Biochemist: The target is a MerR regulatory protein from Pseudonocardiaceae.

Target sequence: MRMRELCAEAGLSVATVKFYLREGLLPPGERTGPNQADYDESHVRRLRLIRSLAGIGGLSIAAIRDVLADSAHDLLKAGRGKLDVTDEERAWALDRISAMAESRGWDLRGADTAVSALVGVLCAFRRLGHCELLDHVDSYAELAEAIARLDRTADAETSPAGTVLGDILLVALRRLARRRG

Starting minibinder: SEDDEQIAKDLFKEYLDIMNNYGDATEYIPDEANAVEGARAMLQAKFGNDQEKIEKYTKLFVIRFRKHFGLNQ

Here is the predicted structure of the unmutated complex.
């Protein structure tokens, strides 16, 4: 999509979007001509996230940049990227995900990004020999369900910022909980 | 003050620079509401949560915007 459509989809002015490009908060578009660039849905999602972060507490650009660099958010994005996973590894991971979803009543329709990320993580655990983490996947799924129940109660699922901020909250809390005194 | 006028002047120059660069080089029709949104984003980067400064410099920005483009309300 072009700059004007990107702005309309994100609900932001051209001046704001161009400012975020200059500041490096928004990745550049794909060059399609001397004075033209193409943008995709990843740019729209990024802008909606930036807009929500800027609106919730008046975060500085530096603070927004730090939030956007959060590794949990990067891992979810990496799950949408190309992973060098063999057909055998993918089938193995999908079988595990399908079994877990069936036993827990999860609907995987439209969850391609989350499924792809989980395939990558499971395959990485297997390749690196992290057998203990693989054994704990069901325990992580149980915790994720508890968090999802909290999210539904708080209506946190109703906005992109609520979803992403919730994810960052969990990563930050997990990092703090790992720091044993 | 002279510092306030310099900040507003620099902010408006910054606005013109970003509108002429970054993303595409399309000429855009001047739009005060869209320009104000961009100016507020730039001010938030400089002053964080200082809403008093953001409001002050937004008002000064609007004066310069209207003068430059010959727009009256």

All structures and binding outcomes here are computed, not measured.

What do the binder mutations Y28L and A33P do?

Structural biologist: Y28 rests against target R4, V14 and K18, while A33 has no stable contact. Predicted affinity falls. Neither new residue holds the target, and binder D24 loses its salt bridge to target K18. Leucine may reach less reliably, or proline may strain helix 3.

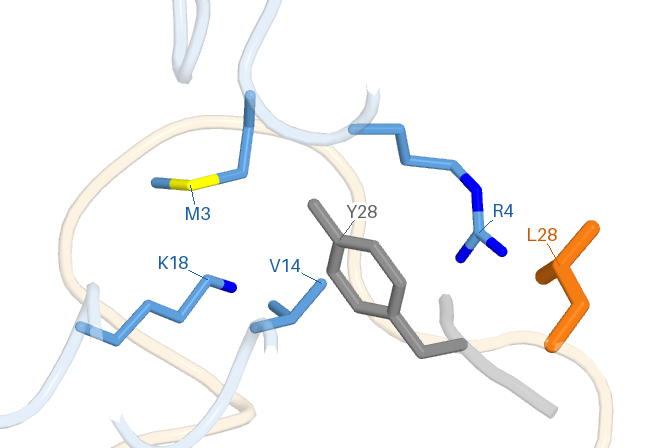
Y28L near target M3, R4, V14 and K18, with the old side chain gray, the new one orange and target residues blue. These views use one predicted model apiece and draw its polar contacts as dashes; the text counts only contacts that most of the models share.

Biochemist: What about M19D with A45I?

Structural biologist: M19 touches target V14 and A15, and A45 meets target F19 and I61. This variant underperforms badly in silico, with no reliable binding arrangement. Burying a charge against nonpolar side chains is probably costly, though isoleucine could also crowd its site.

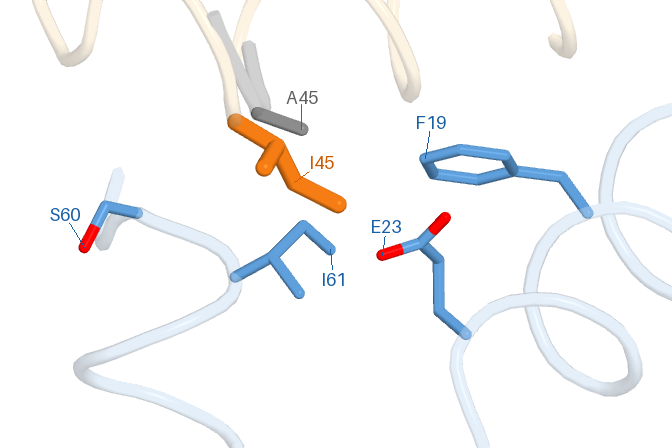
A45I laid onto the earlier design's pose, near target F19, E23, S60 and I61.

Biochemist: And D24G with Q44L?

Structural biologist: D24, in a binder loop, touches target M3 and pairs with K18; Q44 grazes target A54. The pair is predicted to weaken binding. G24 only brushes target N35 and Q36, L44 stays marginal, and binder Y28 loses its packing. Glycine may loosen the loop leading to that tyrosine.

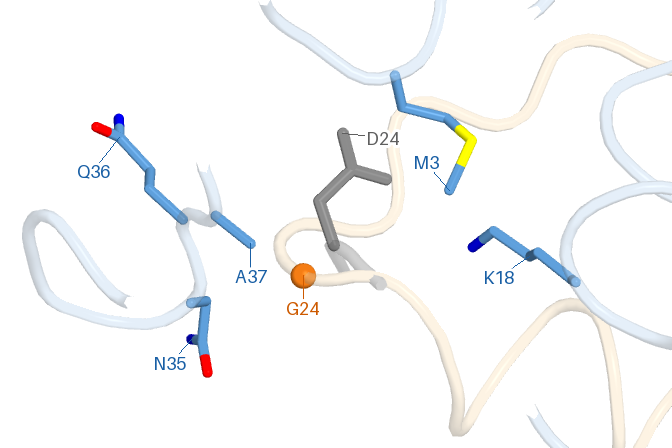
D24G near target M3, K18, N35 and Q36.

Biochemist: How do E14V and A45F fare?

Structural biologist: E14 forms a salt bridge with target R22, and A45 faces target F19 and I61. Predicted affinity is lower. F45 additionally reaches target Y20, A54 and I64, while V14 loses the bridge and binder D17 takes it up. Binder D24 also loses its bridge, so the extra packing may come at the cost of fit elsewhere.

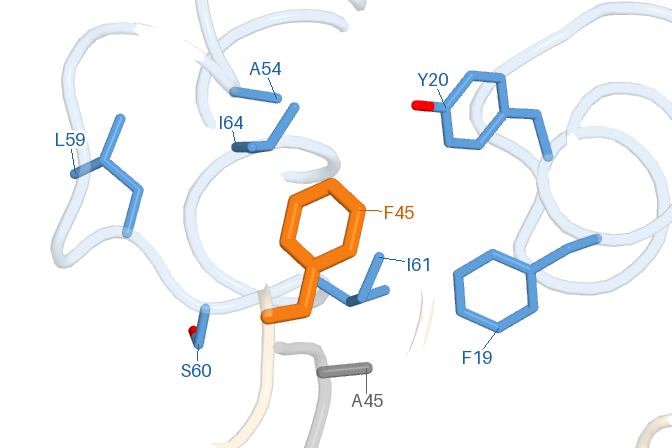
A45F among target F19, Y20, A54, I61 and I64.

Biochemist: What about I18V with E55D?

Structural biologist: I18, in helix 1, lies against target F19 and R22; E55 has no lasting contact. Predicted affinity rises, making this variant the running best. V18 keeps both partners and adds target A15 and K18, while D55 stays unengaged. The smaller side chain may let the helix settle closer, although neither mutation is tested alone.

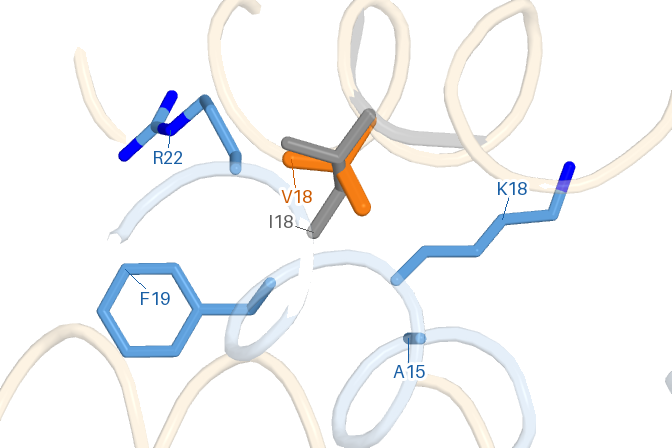
I18V beside target A15, K18, F19 and R22.

Biochemist: On that background, what do D24Y and A25F do?

Structural biologist: D24 pairs with target K18, and A25 shares a backbone hydrogen bond with target N35. Predicted affinity falls sharply. Both aromatic residues lie against N35, but the salt bridge disappears, as does binder Y28's packing. Two bulky rings probably displace the loop.

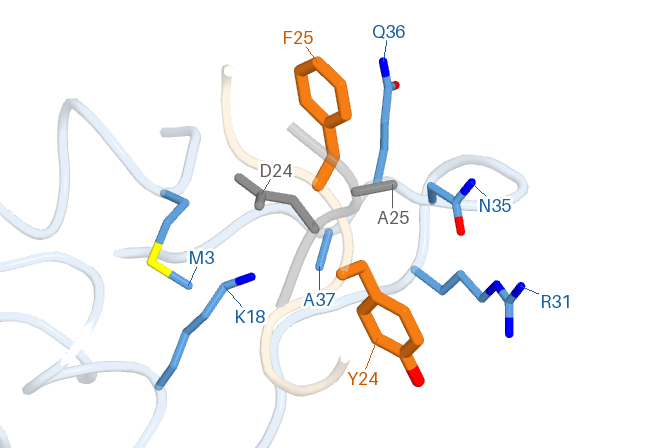
D24Y and A25F near target M3, K18, N35 and Q36.

Biochemist: And N20K with E27D?

Structural biologist: Neither original residue consistently touches the target. The pair is predicted to be neutral, so the running best stands. The replacements make no lasting contact either, which may explain the tolerance.

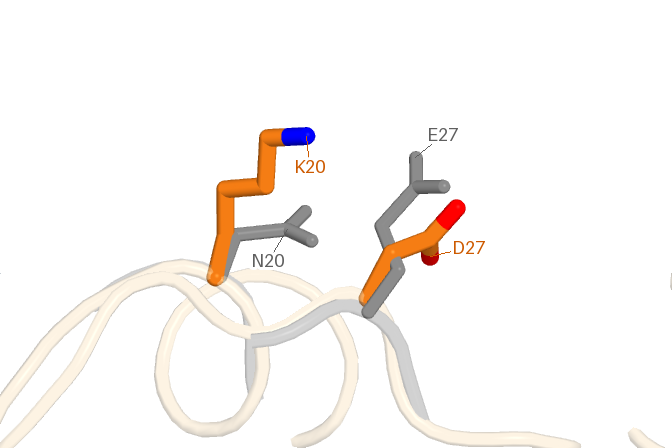
E27D and N20K, with no target residue close enough to draw.

Biochemist: What happens with Y28L and E37D?

Structural biologist: Y28 now touches target R4 and V14. E37, in helix 3, lies against target L12 and hydrogen-bonds to S13 and T16. The variant underperforms in silico. L28 disengages, while D37 keeps the hydrogen bonds but leaves target L12. Either shorter side chain could be responsible.

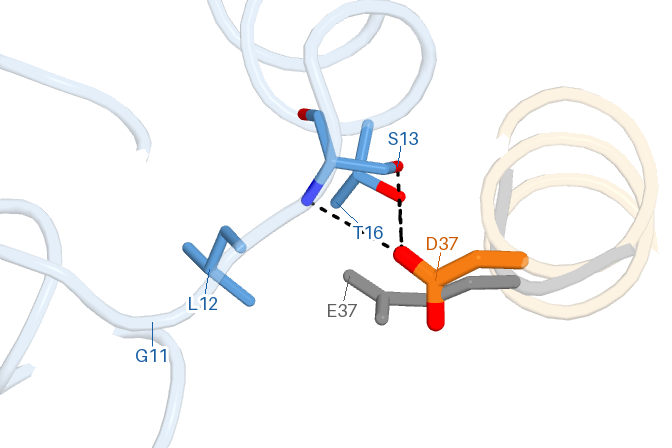
E37D beside target G11, L12, S13 and T16.

Biochemist: And E37D paired with N20K?

Structural biologist: E37 contacts target L12, S13 and T16, while N20 has no partner. This is predicted to be deleterious. K20 stays unengaged, D37 again leaves target L12, and binder D24 loses its bridge to target K18. Since N20K was tolerated earlier, E37D seems the likelier cause in this combination.

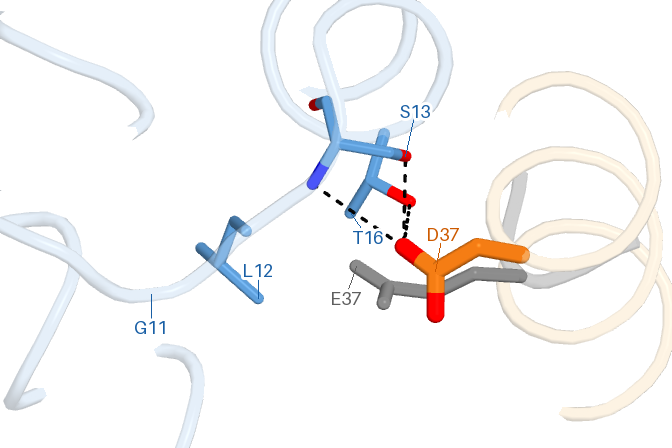
E37D near target L12, S13 and T16.

Biochemist: What about Y28L with F65H?

Structural biologist: Y28 leans on target R4 and V14; F65, in helix 4, has no stable target contact. Predicted affinity is much lower. Neither replacement engages the target. Histidine might disturb the binder's own fold, but the contacts don't explain the size of the drop.

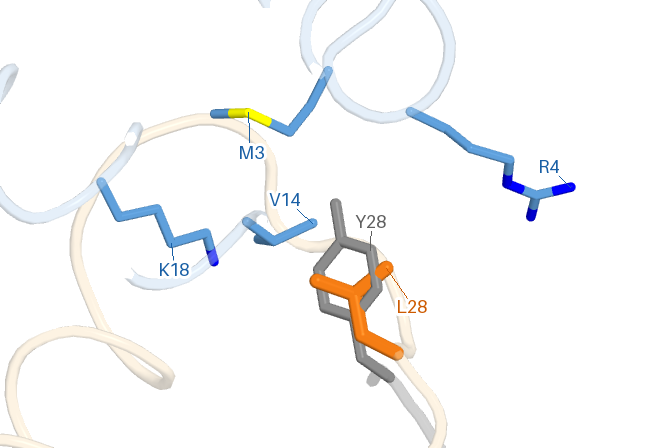
Y28L beside target M3, R4, V14 and K18.

Biochemist: How about V18Q and Y28W?

Structural biologist: V18 nestles among target A15, K18, F19 and R22, and Y28 meets target R4 and V14. The pair is predicted to weaken binding greatly, and no dependable complex emerges. Glutamine may be too polar for that enclosed site, or tryptophan too large for its own.

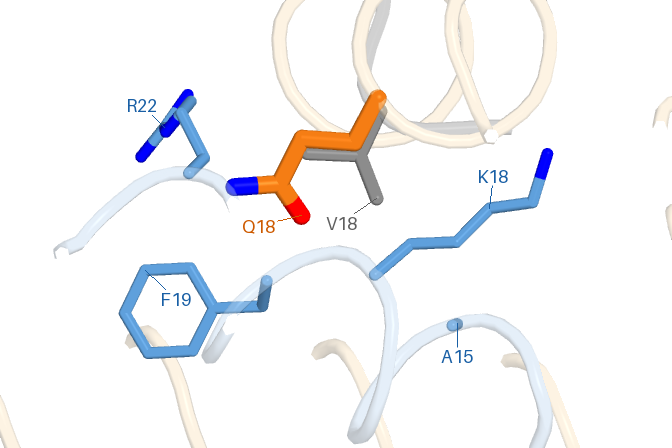
V18Q laid onto the earlier design's pose, near target A15, K18, F19 and R22.

Biochemist: And E37R with A41G?

Structural biologist: E37 hydrogen-bonds to target S13 and T16, and A41 touches target F19. Predicted affinity falls steeply, leaving the binder's placement uncertain. The start of a target helix generally suits an acid better than arginine, and glycine may both remove packing and destabilize binder helix 3.

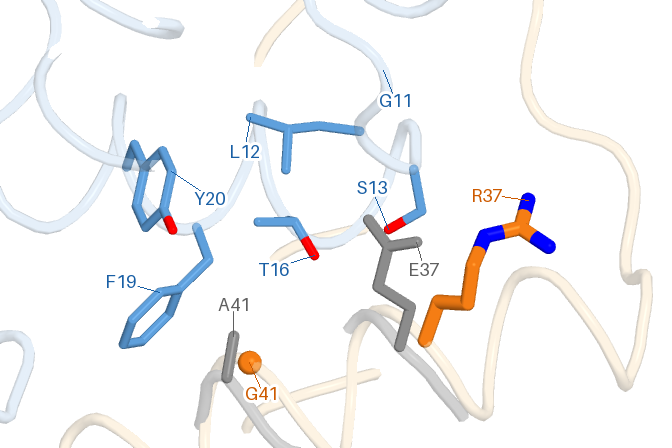
E37R and A41G near target S13, T16 and F19.

Biochemist: What do M19E and A45L do?

Structural biologist: M19 covers target V14 and A15, and A45 abuts target F19 and I61. The variant is predicted to be strongly deleterious, with no trustworthy pose. As before, an acid at 19 accompanies extra bulk at 45, so buried charge and crowding remain inseparable explanations.

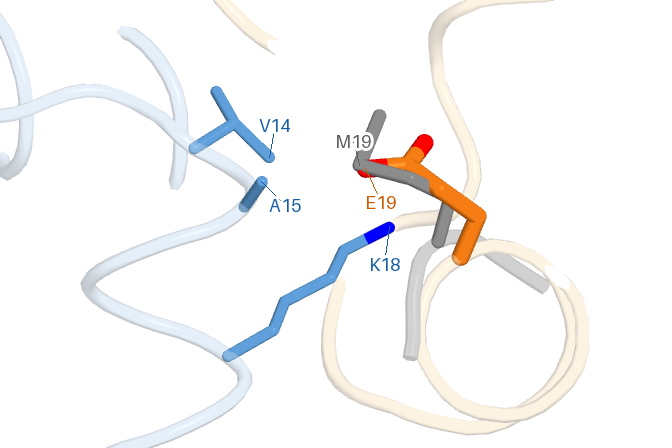
M19E beside target V14, A15 and K18.

Biochemist: What about P30K with E37D?

Structural biologist: P30, in helix 2, has no regular partner; E37 contacts target L12, S13 and T16. This variant outperforms the running best in silico and replaces it. K30 makes no stable contact, while D37 touches target S13 and has a backbone hydrogen bond with T16. Elsewhere, binder N20, Y22 and G23 gain contacts with target N35, L21 and K18, respectively. Since the other E37D variants underperformed, replacing proline may help by letting the nearby loop resettle.

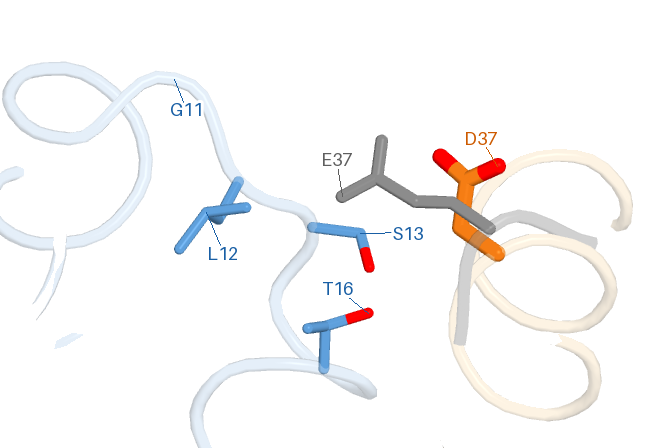
E37D with target G11, L12, S13 and T16.

Biochemist: From there, what do N21K and N34G do?

Structural biologist: N21 skims target N35, while N34 hydrogen-bonds to the backbone of target V14 and A15. Predicted affinity is lower. K21 merely grazes target R22, and G34 trades those bonds for a backbone bond with target S13. Losing the asparagine's anchoring is a plausible cause, though several bonds around the binder loop vanish too.

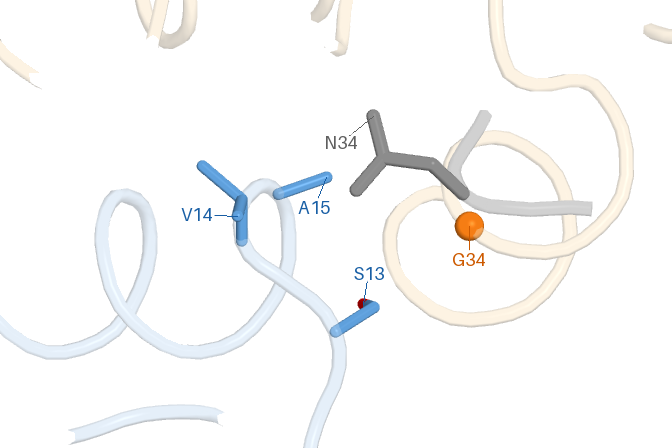
N34G beside target S13, V14 and A15.

Biochemist: And V18I with Y28L?

Structural biologist: V18 touches target K18, F19 and R22; Y28 contacts target V14 and now hydrogen-bonds to R4. Predicted affinity is essentially unchanged, and the running best stays. I18 keeps target F19 and R22, and this time L28 holds target R4 and V14. That suggests packing matters more there than the hydrogen bond, and that valine at 18 is not essential.

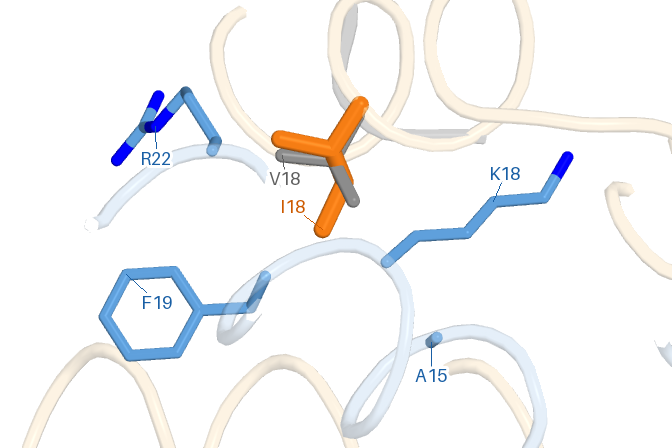
V18I beside target A15, K18, F19 and R22.

Biochemist: Which design is best overall?

Structural biologist: The one carrying I18V, P30K, E37D and E55D. Its predicted affinity is far higher than the starting design's, and its interface is modelled with confidence.

Final sequence: SEDDEQIAKDLFKEYLDVMNNYGDATEYIKDEANAVDGARAMLQAKFGNDQEKIDKYTKLFVIRFRKHFGLNQ

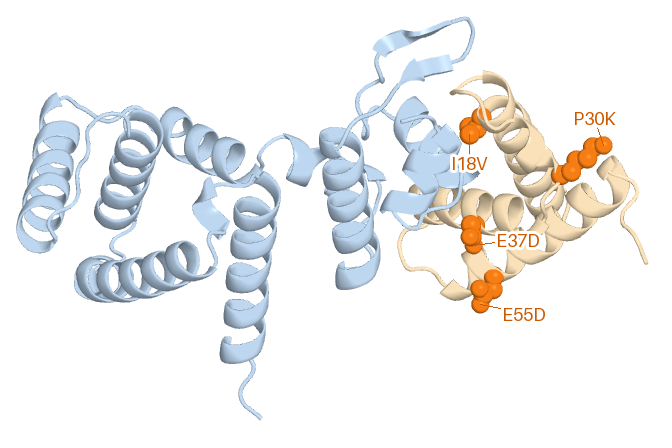
The whole final complex, with the target pale blue, the binder pale orange and side chains that differ from the start as orange spheres.

Biochemist: So what does this target want from a binder?

Structural biologist: The predictions favor a snug nonpolar core. Valine or isoleucine at binder position 18 joins A41, M42 and A45 around target F19, while binder Y15 and M19 cover target A15. Tyrosine at binder position 28 reaches target R4 and V14 more dependably than leucine.

Around that core, they favor acids at binder positions 14 and 24, facing target R22 and either K18 or R2. Binder N34 bonds to the start of the target helix, beside an acid at binder position 37, where aspartate came out ahead only alongside P30K.

Because the mutations came in pairs, the cautions are tentative. In the binder, the predictions argue against acids at 19, glutamine at 18, bulk at 45, aromatic rings at both 24 and 25, arginine at 37, histidine at 65, and glycine at 24, 34 or 41.